# Antibody replacements against the trigger factor FKBP domain

The surface covered by this antibody Fv consisted largely of loops, with neighboring strands and helices contributing aromatic side chains among the charged and polar ones. It belonged to the FKBP-type PPIase domain of *Helicobacter pylori* trigger factor. All structures and binding outcomes here were computed predictions, not assay results.

Target: DDKLTIDFEGFIDNAPFEGGKAENFNLILGSKQMLEDFEKALLGMQAGEEKEFPLTFPSKYHAEHLAGKEAFFKVKLHQIQAREML

Starting Fv: VH: QVQLKQSGPGLVQPSQSLSITCTVSGFSLRNYDIHWVRQSPGKGLEWLGVIGVLGTTTYNTPFTSRLSINKDNSKSQVFFKMNSLQSNDTAIYYCARMEVMRPPAFDYWGQGTLVTVSA VL: DILLTQSPVILSVSPGERVSFSCRASQSVDDDLHWYQQRTNGSPRLLIKYADVLEDGIPSRFSGSGSGTDFTLSINSVESEDIADYYCQQGEDKRYTFGAGTKLELK

Backbone model:
């Protein structure tokens, strides 16, 4: 349930792909905003850390140009915020 | 700050064309799809179509013959054009943003353009 | 197309009451069901995504539940600023559809 603020950029065949880049993107772990394997790759990261990891898109995916594609992501974690009950 | 600002005419003559420009800020059209939705008393909220990050368009079936969506990434603008308007096309027209990496919710909406087709 | 049926058409409540909005889909949409608020003269505002995930900046008095075909939006203590129309939207099918809405008003 933690909120992560990240930059990410995805690559297919060593070239960036459209729709695969964001800066200061807010991701709530467990929110289903990103693929499960994307969220799993971020587990254990500390603020300020950068990580690179592979990710294969599902064959059924709403962005058809990505469906079934093997990608590689570069992520930088800026901030981790714990969930607060208000 | 994410914003979608709409411009275009509010009163349209029958059989004329509607043009609306959606100018976005706070994000890149290279990373988000832009959808168009209209809202009318008779049919409520009705999805019209989308222009994707690659410029590919998909239109809801009833609008395929008269709807055209284009964009200019460098100007941060999306252009909506609908031909052959009739009175039942009177509605508020919205542009709305959807993420590519894991939509399909419309997280930010334009302010809407009220379009009235005179009798 | 996937039909979304919202009920009731109108909810009339007193401030501080708990209210629930129903949205039923004509076929399973898994958790791909989203809720919007629209105040008079305003644009739709995303409240809840994926059935139960609160959008950033939305008050914690709002919550969502459900999966498959039956979904609920709840406000645990209605405030005057919550007077609006509420819509559900499914994203399971690429021909996105919306419910007809439920109007929330104060007695």
């Amino acid at each position: 349930d933690d909120k992560l603020t990240i930059d990410f950029e995805g690559f297919i065949d060593n070239a960036p792909f459209e729709g695969g880049k964001a800066e200061n993107f807010n991701l709530i772990l467990g929110s289903k905003q990103m693929l499960e394997d994307f969220e799993k790759a971020l587990l254990g990261m500390q603020a300020g850390e950068e990580k690179e990891f592979p990710l294969t898109f599902p064959s059924k995916y709403h962005a058809e140009h990505l469906a079934g594609k093997e990608a590689f992501f570069k992520v930088k974690l800026h901030q981790i915020q714990a969930r607060e009950m208000l | 700050q994410v914003q979608l600002k709409q411009s275009g005419p509010g009163l349209v003559q029958p059989s004329q064309s509607l043009s609306i420009t959606c100018t976005v800020s706070g994000f890149s059209l290279r990373n988000y799809d832009i959808h168009w939705v209209r809202q009318s008393p008779g049919k409520g909220l009705e999805w019209l179509g989308v222009i994707g990050v690659l410029g590919t368009t998909t239109y809801n079936t009833p609008f395929t013959s008269r709807l055209s969506i284009n964009k200019d990434n460098s100007k941060s603008q999306v252009f909506f054009k609908m031909n052959s308007l009739q009175s039942n096309d009177t509605a508020i027209y919205y542009c709305a943003r959807m993420e590519v990496m894991r939509p399909p919710a419309f997280d930010y909406w334009g302010q809407g353009t009220l379009v009235t087709v005179s009798a | 197309d996937i039909l979304l049926t919202q009920s009731p058409v109108i909810l009339s409540v007193s401030p501080g009451e708990r209210v629930s909005f129903s949205c039923r889909a004509s076929q399973s949409v898994d958790d791909d069901l989203h809720w919007y608020q629209q105040r008079t003269n305003g644009s739709p505002r995303l409240l809840i995504k994926y059935a139960d995930v609160l959008e950033d900046g939305i008050p914690s008095r709002f919550s969502g539940s459900g999966s498959g075909t039956d979904f609920t939006l709840s406000i645990n203590s209605v405030e005057s600023e919550d007077i609006a129309d509420y819509y559900c939207q499914q994203g399971e099918d690429k021909r996105y559809t919306f419910g007809a809405g439920t109007k929330l008003e104060l007695k």

Binder residues are marked VH or VL, and numbering is sequential along each chain. Each trial modified the best design so far, called the reference. The first reference was the starting Fv, which could not be placed reliably on the target.

## Trial 1: VL D31V

For this binder, VL D31V was predicted to be binding-neutral. The new valine in CDR-L1 lay against target K32, but trading a charge for this nonpolar contact brought no evident advantage. The starting Fv remained the reference.

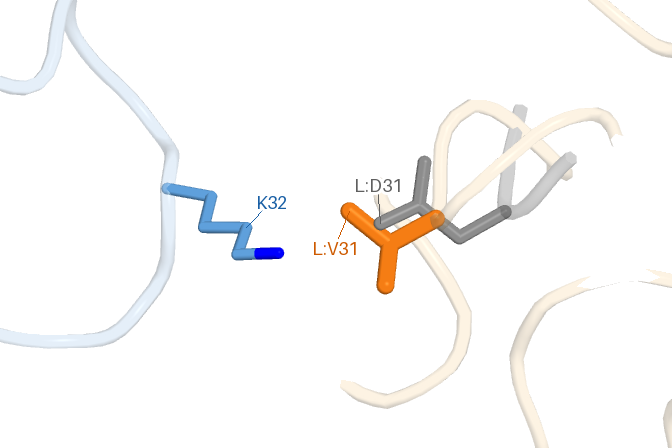
VL D31V beside target K32, with the old side chain gray, the new one orange and the target blue. Only one of the repeated predictions is pictured each time, with dashes for its possible hydrogen bonds; the description keeps to bonds found in a majority of the models.

## Trial 2: VH L54T

With VH L54T, modelled binding came out about equal to the reference. The smaller, more polar threonine in CDR-H2 rested on target H65, although there was no dependable leucine pose to compare it with. Leucine was retained.

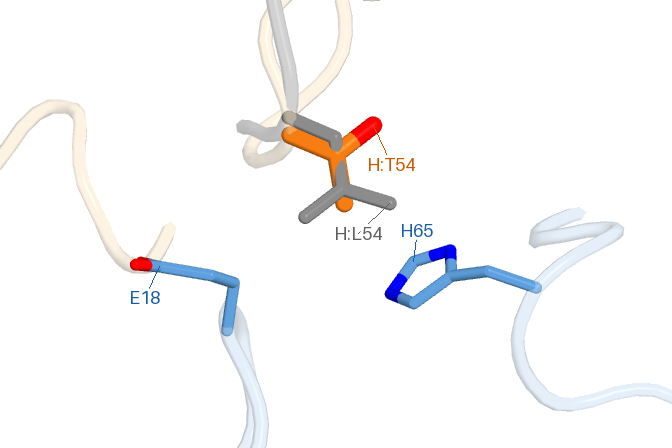
VH L54T with target E18 and H65.

## Trial 3: VH R30Y/M101L

VH R30Y/M101L produced weaker predicted binding. It removed a positive charge from CDR-H1 and exchanged a flexible methionine for a branched leucine in CDR-H3. Neither design had a trustworthy placement, so contacts could not explain the loss. Both replacements were dropped.

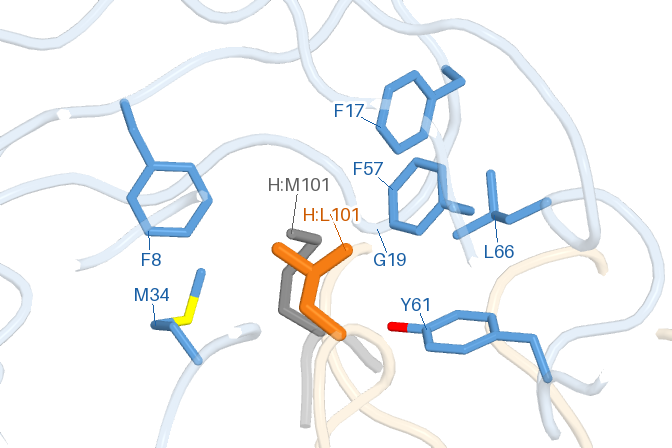
VH M101L among target F8, F17, M34, F57 and Y61.

## Trial 4: VH G52D/R102T

The computed effect of VH G52D/R102T was favorable for binding. The Fv now adopted a credible pose, in which VH T102 of CDR-H3 met target F25 and formed a backbone hydrogen bond with target H62. VH D52 in CDR-H2 only grazed target H65.

Removing a long, charged arginine may have let CDR-H3 settle against the aromatic surface, but neither replacement was tested alone. The pair became the new reference.

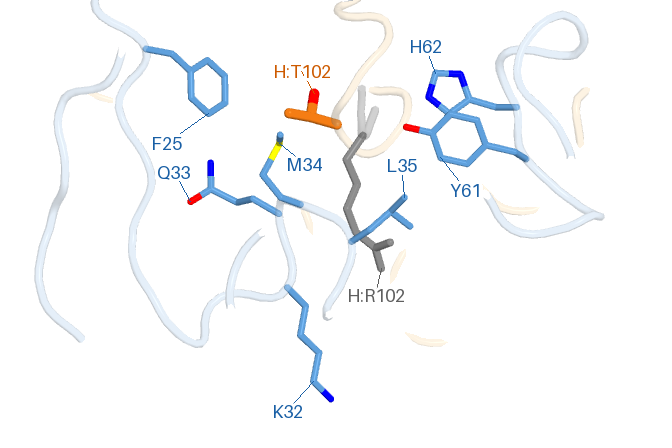
VH R102T near target F25, M34, Y61 and H62.

## Trial 5: VH R30S/L54V

VH R30S/L54V was binding-neutral in the predictions. Serine gave up the arginine's salt bridge and packing with target E18 but kept the backbone-to-backbone hydrogen bond with target G19. Valine, like leucine, contacted target E18 and H65. A salt bridge from VL D56 to target K3 also disappeared, suggesting that these charge pairs contributed little overall. The reference stood.

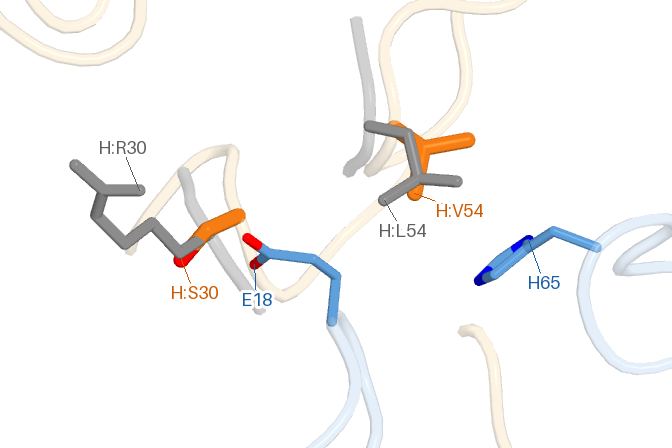
VH R30S/L54V beside target E18 and H65.

## Trial 6: VH E99F

With VH E99F, predicted binding came out stronger than for the reference. Glutamate at this CDR-H3 position had lain against target F25, whereas phenylalanine also reached target F8 and A22. An aromatic ring probably suited this nonpolar patch better than a carboxylate, which is costly to take out of water.

Nearby, VH V100 gained contact with target A63, and VH M101 reached target F17 and G20 while losing a backbone hydrogen bond to target Y61. The replacement was carried forward.

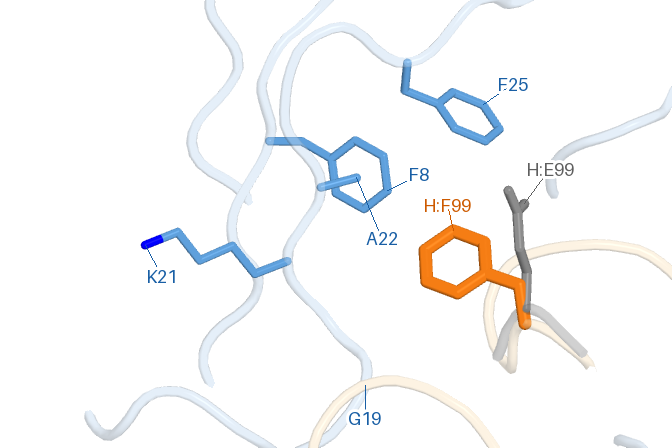
VH E99F with target F8, A22 and F25.

## Trial 7: VH V100N

VH V100N left modelled binding essentially unaltered. Asparagine kept the backbone hydrogen bond to target H62 but lost the one to target Y61, along with valine's packing against target G19 and A63. Among other shifts, VH N31 gained hydrogen bonds to the target backbone at G19 and K21, which may have compensated. Valine stayed.

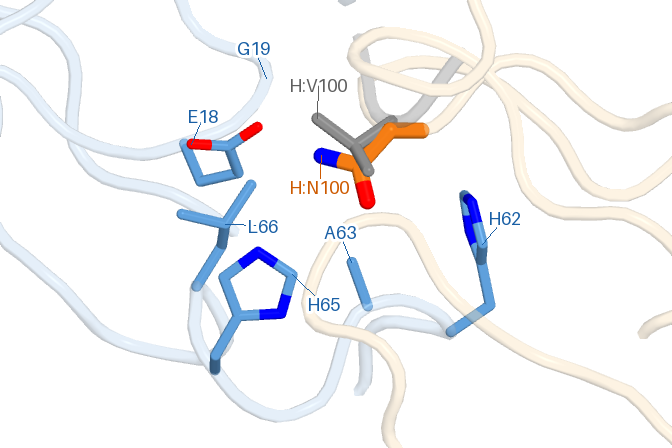
VH V100N near target G19, H62 and A63.

## Trial 8: VH L54F

The predicted effect of VH L54F was unfavorable for binding. Phenylalanine met target E18 and H65 just as leucine had, while VH M101 lost contact with target G20. Since threonine and valine had been tolerated here, the ring may have been too bulky. It was discarded.

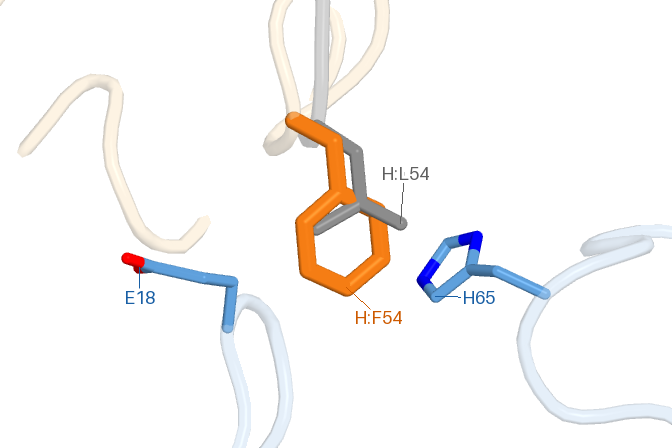
VH L54F beside target E18 and H65.

## Trial 9: VH M98I/P104A

For this binder, VH M98I/P104A was predicted to help binding. Local contacts were unchanged: VH position 98 still skimmed target H62, and VH position 104 still leaned on it. Elsewhere, VH N31 gained a hydrogen bond to the backbone of target K21, and VL V53 and D56 met target K32 and I28, respectively. Packing was lost at target E18, G20 and A63.

Releasing a proline constraint and adding a branched side chain may have reseated CDR-H3, though their contributions could not be separated. Both entered the reference.

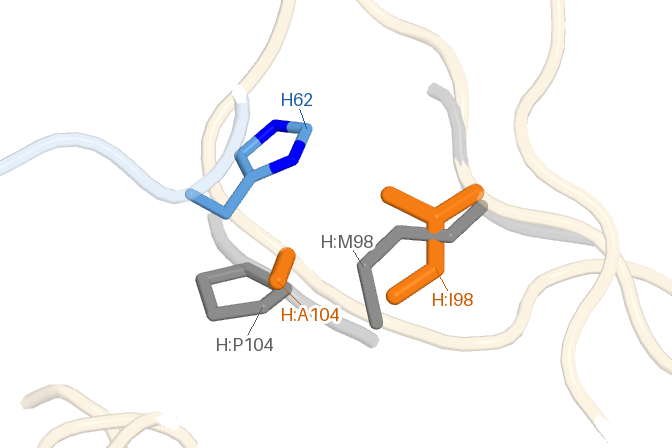
VH M98I/P104A around target H62, with the old binder superimposed on the new pose.

## Trial 10: VH F99L

With VH F99L, computed binding came out weaker than for the reference. Leucine preserved the contact with target F25 and the backbone hydrogen bond to target H62 but no longer reached target M34. Hydrophobicity alone seemed insufficient without the ring's length and flat face. Phenylalanine was kept.

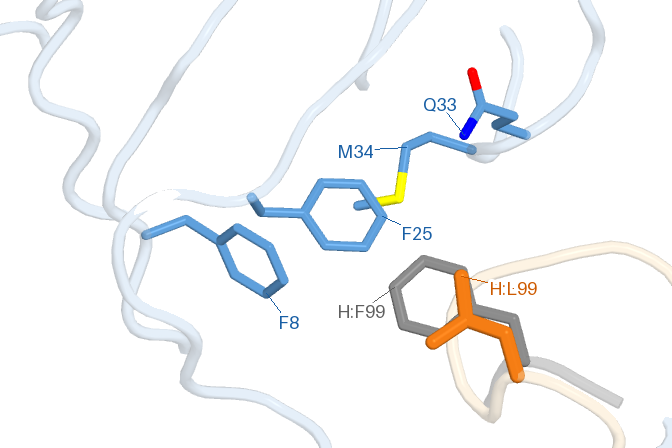
VH F99L with target F8, F25, Q33 and M34.

## Trial 11: VH Y32W/D33V

VH Y32W/D33V weakened predicted binding. In CDR-H1, tyrosine had brushed target F25 and aspartate had brushed target H62, while neither successor held a lasting contact. Such marginal contacts hardly explained the loss, so the original residues may have supported loop shape. The pair was rejected.

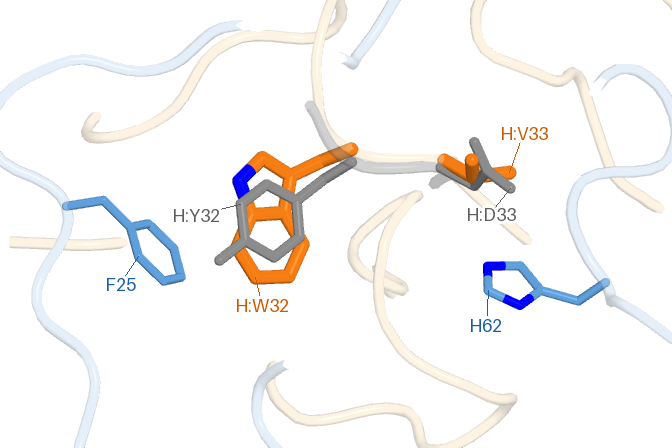
VH Y32W/D33V near target F25 and H62.

## Trial 12: VL Y50D

The modelled effect of VL Y50D was neutral for binding. The CDR-L2 tyrosine had rested against target K32, and the shorter aspartate made no persistent contact despite its complementary charge. New packing between VL E92 and target K60 may have offset the loss. The reference was unchanged.

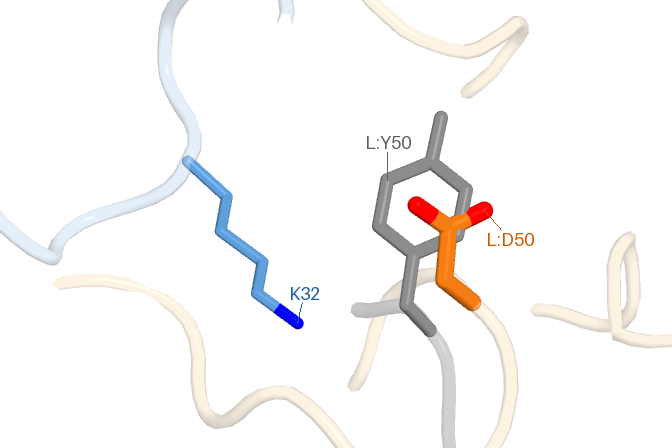
VL Y50D beside target K32.

## Trial 13: VL G91S

VL G91S was computed to be binding-neutral. Neither glycine nor serine at this CDR-L3 position consistently engaged the target, and VL K94 lost its packing against target E64 without evident cost. Serine was not adopted.

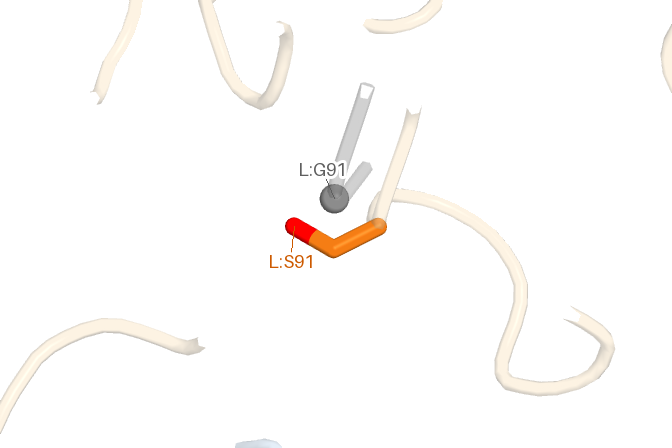
VL G91S, with no target residue near enough to draw.

## Trial 14: VH Y32I/F99L

With VH Y32I/F99L, predicted binding fell below that of the reference. Isoleucine lost the tyrosine's faint contact with target F25. Leucine still met F25 but lost target M34 and the backbone hydrogen bond to target H62, although VH N31 gained packing at target G19 and K21. VH F99L had been unfavorable alone and probably contributed here. Neither replacement was kept.

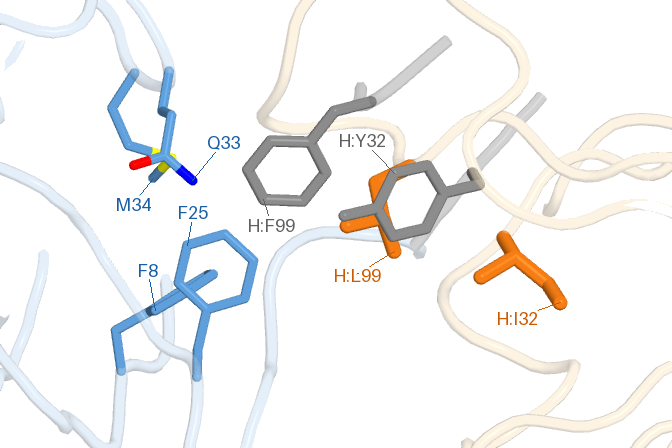
VH Y32I/F99L with target F8, F25, Q33 and M34.

## Trial 15: VH A105V

VH A105V produced tighter predicted binding. Neither residue maintained contact with the target, so the contacts offered no explanation. The larger valine may have filled space within the Fv and steadied CDR-H3. It was carried forward.

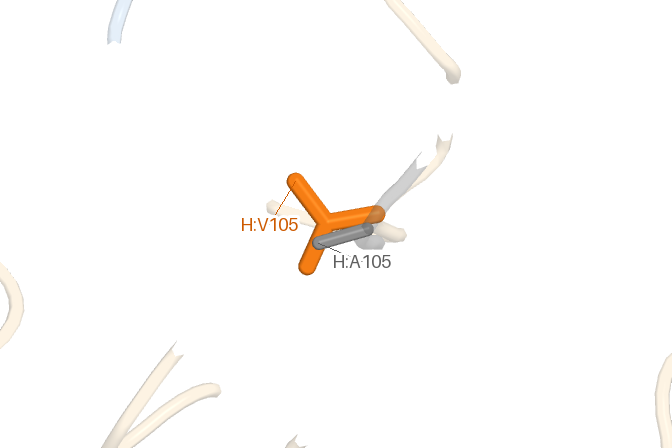
VH A105V, with no target residue in drawing range.

## Trial 16: VH F106I

The computed effect of VH F106I was favorable for binding. This position near the base of CDR-H3 had no sustained target contact before or after. An indirect effect was plausible, with the smaller, branched side chain adjusting how the loop sat between VH and VL. Isoleucine joined the reference.

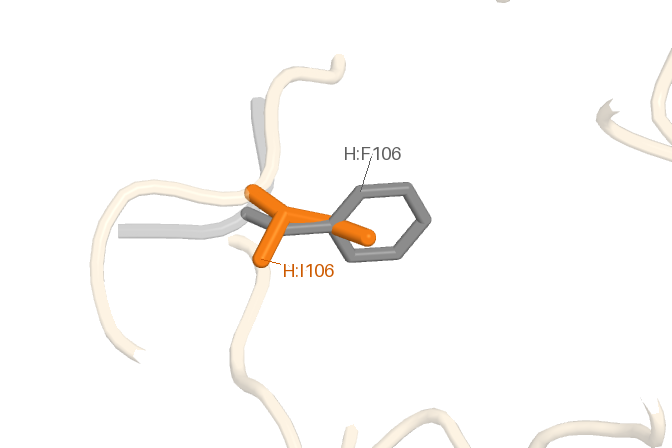
VH F106I, with no target residue close enough to show.

## Trial 17: VH R30N/F99V

For this binder, VH R30N/F99V was predicted to hinder binding severely. Asparagine kept the backbone hydrogen bond with target G19 but lost the salt bridge to target E18. Valine lost target F25 and M34 and merely grazed target H62. Backbone hydrogen bonds from VH M101 to target L35 and from VH T102 to target Y61 also vanished, though new contacts formed at target Q33 and H62.

Serine had been tolerated at VH position 30, whereas even leucine was unfavorable at VH position 99, making the missing ring the likelier cause. The pair was discarded.

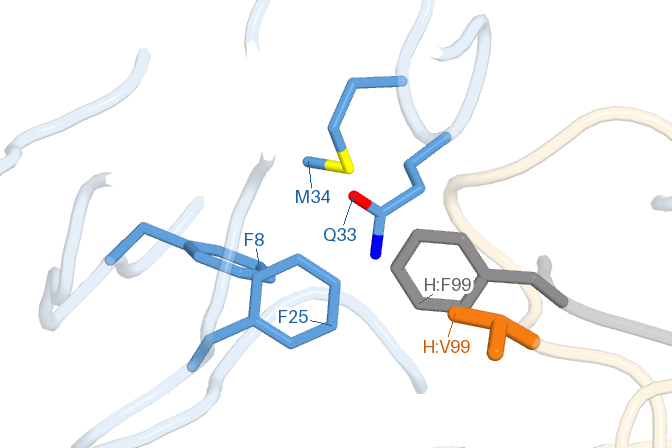
VH F99V with target F8, F25, Q33 and M34.

## Trial 18: VH V100P/VL K49L

With VH V100P/VL K49L, modelled binding came out far weaker than for the reference. Proline kept valine's contacts with target G19 and Y61 and added a backbone hydrogen bond to target H62. The VL framework lysine had lain against target K32 and hydrogen-bonded to the target backbone at S31 and K32. Leucine, whose side chain cannot donate such bonds, only skimmed target Q33.

VH F99 shifted toward target F8 and A22, both it and VH T102 lost target M34, and VH M101 lost its backbone bond to target L35. The missing lysine, the rigid proline or both could have displaced the loop. Neither replacement was retained.

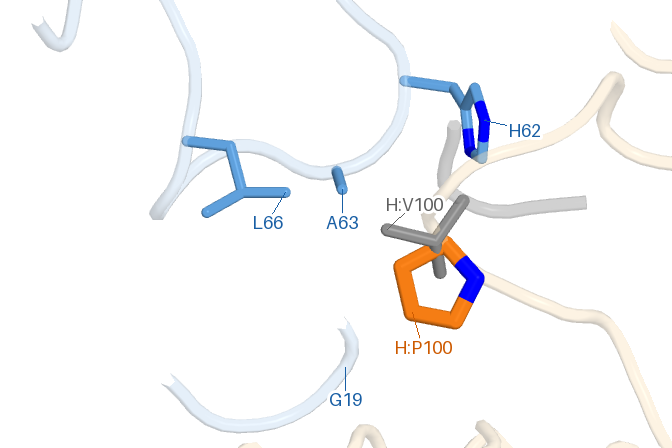
VH V100P near target G19, H62, A63 and L66.

## The resulting design

The best design came from trial 16 and carried VH G52D/M98I/E99F/R102T/P104A/A105V/F106I, with VL unchanged. Its interface was modelled with confidence, and its predicted binding was far better than that of the starting Fv.

Final Fv: VH: QVQLKQSGPGLVQPSQSLSITCTVSGFSLRNYDIHWVRQSPGKGLEWLGVIDVLGTTTYNTPFTSRLSINKDNSKSQVFFKMNSLQSNDTAIYYCARIFVMTPAVIDYWGQGTLVTVSA VL: DILLTQSPVILSVSPGERVSFSCRASQSVDDDLHWYQQRTNGSPRLLIKYADVLEDGIPSRFSGSGSGTDFTLSINSVESEDIADYYCQQGEDKRYTFGAGTKLELK

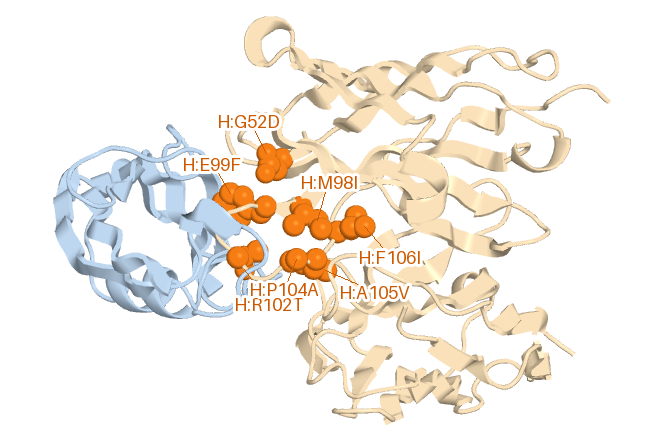
The whole final complex, with the target pale blue, the binder pale orange and side chains that differ from the start as orange spheres.

## What the predictions favored

The predictions favored an interface centered on CDR-H3, combining nonpolar packing with backbone hydrogen bonds. Phenylalanine at VH 99 spanned target F25 and M34 and was the best residue tried there. VH M101 lay among target M34, F38, F57 and F73 and paired its backbone with target L35. Compact VH T102 and A104, each introduced as half of a pair, engaged target H62. Behind them, branched hydrophobic residues at VH 105 and 106 helped, apparently indirectly.

Around this center, VH R30, VH N31 and VL K49 hydrogen-bonded to the target backbone. Salt bridges joined VH R30 to target E18, and VL D56, E92 and K94 to target R83, K60 and E64, respectively, although the E18 bridge appeared dispensable. VH 54 accepted small or medium side chains, and VH 100 and VL 50 tolerated polar ones.

The predictions argued against a charged or smaller residue at VH 99 and against phenylalanine at VH 54. On evidence from paired replacements only, they also counseled caution about altering VH Y32, D33 or M101, placing proline at VH 100, or removing the hydrogen-bond donor at VL 49.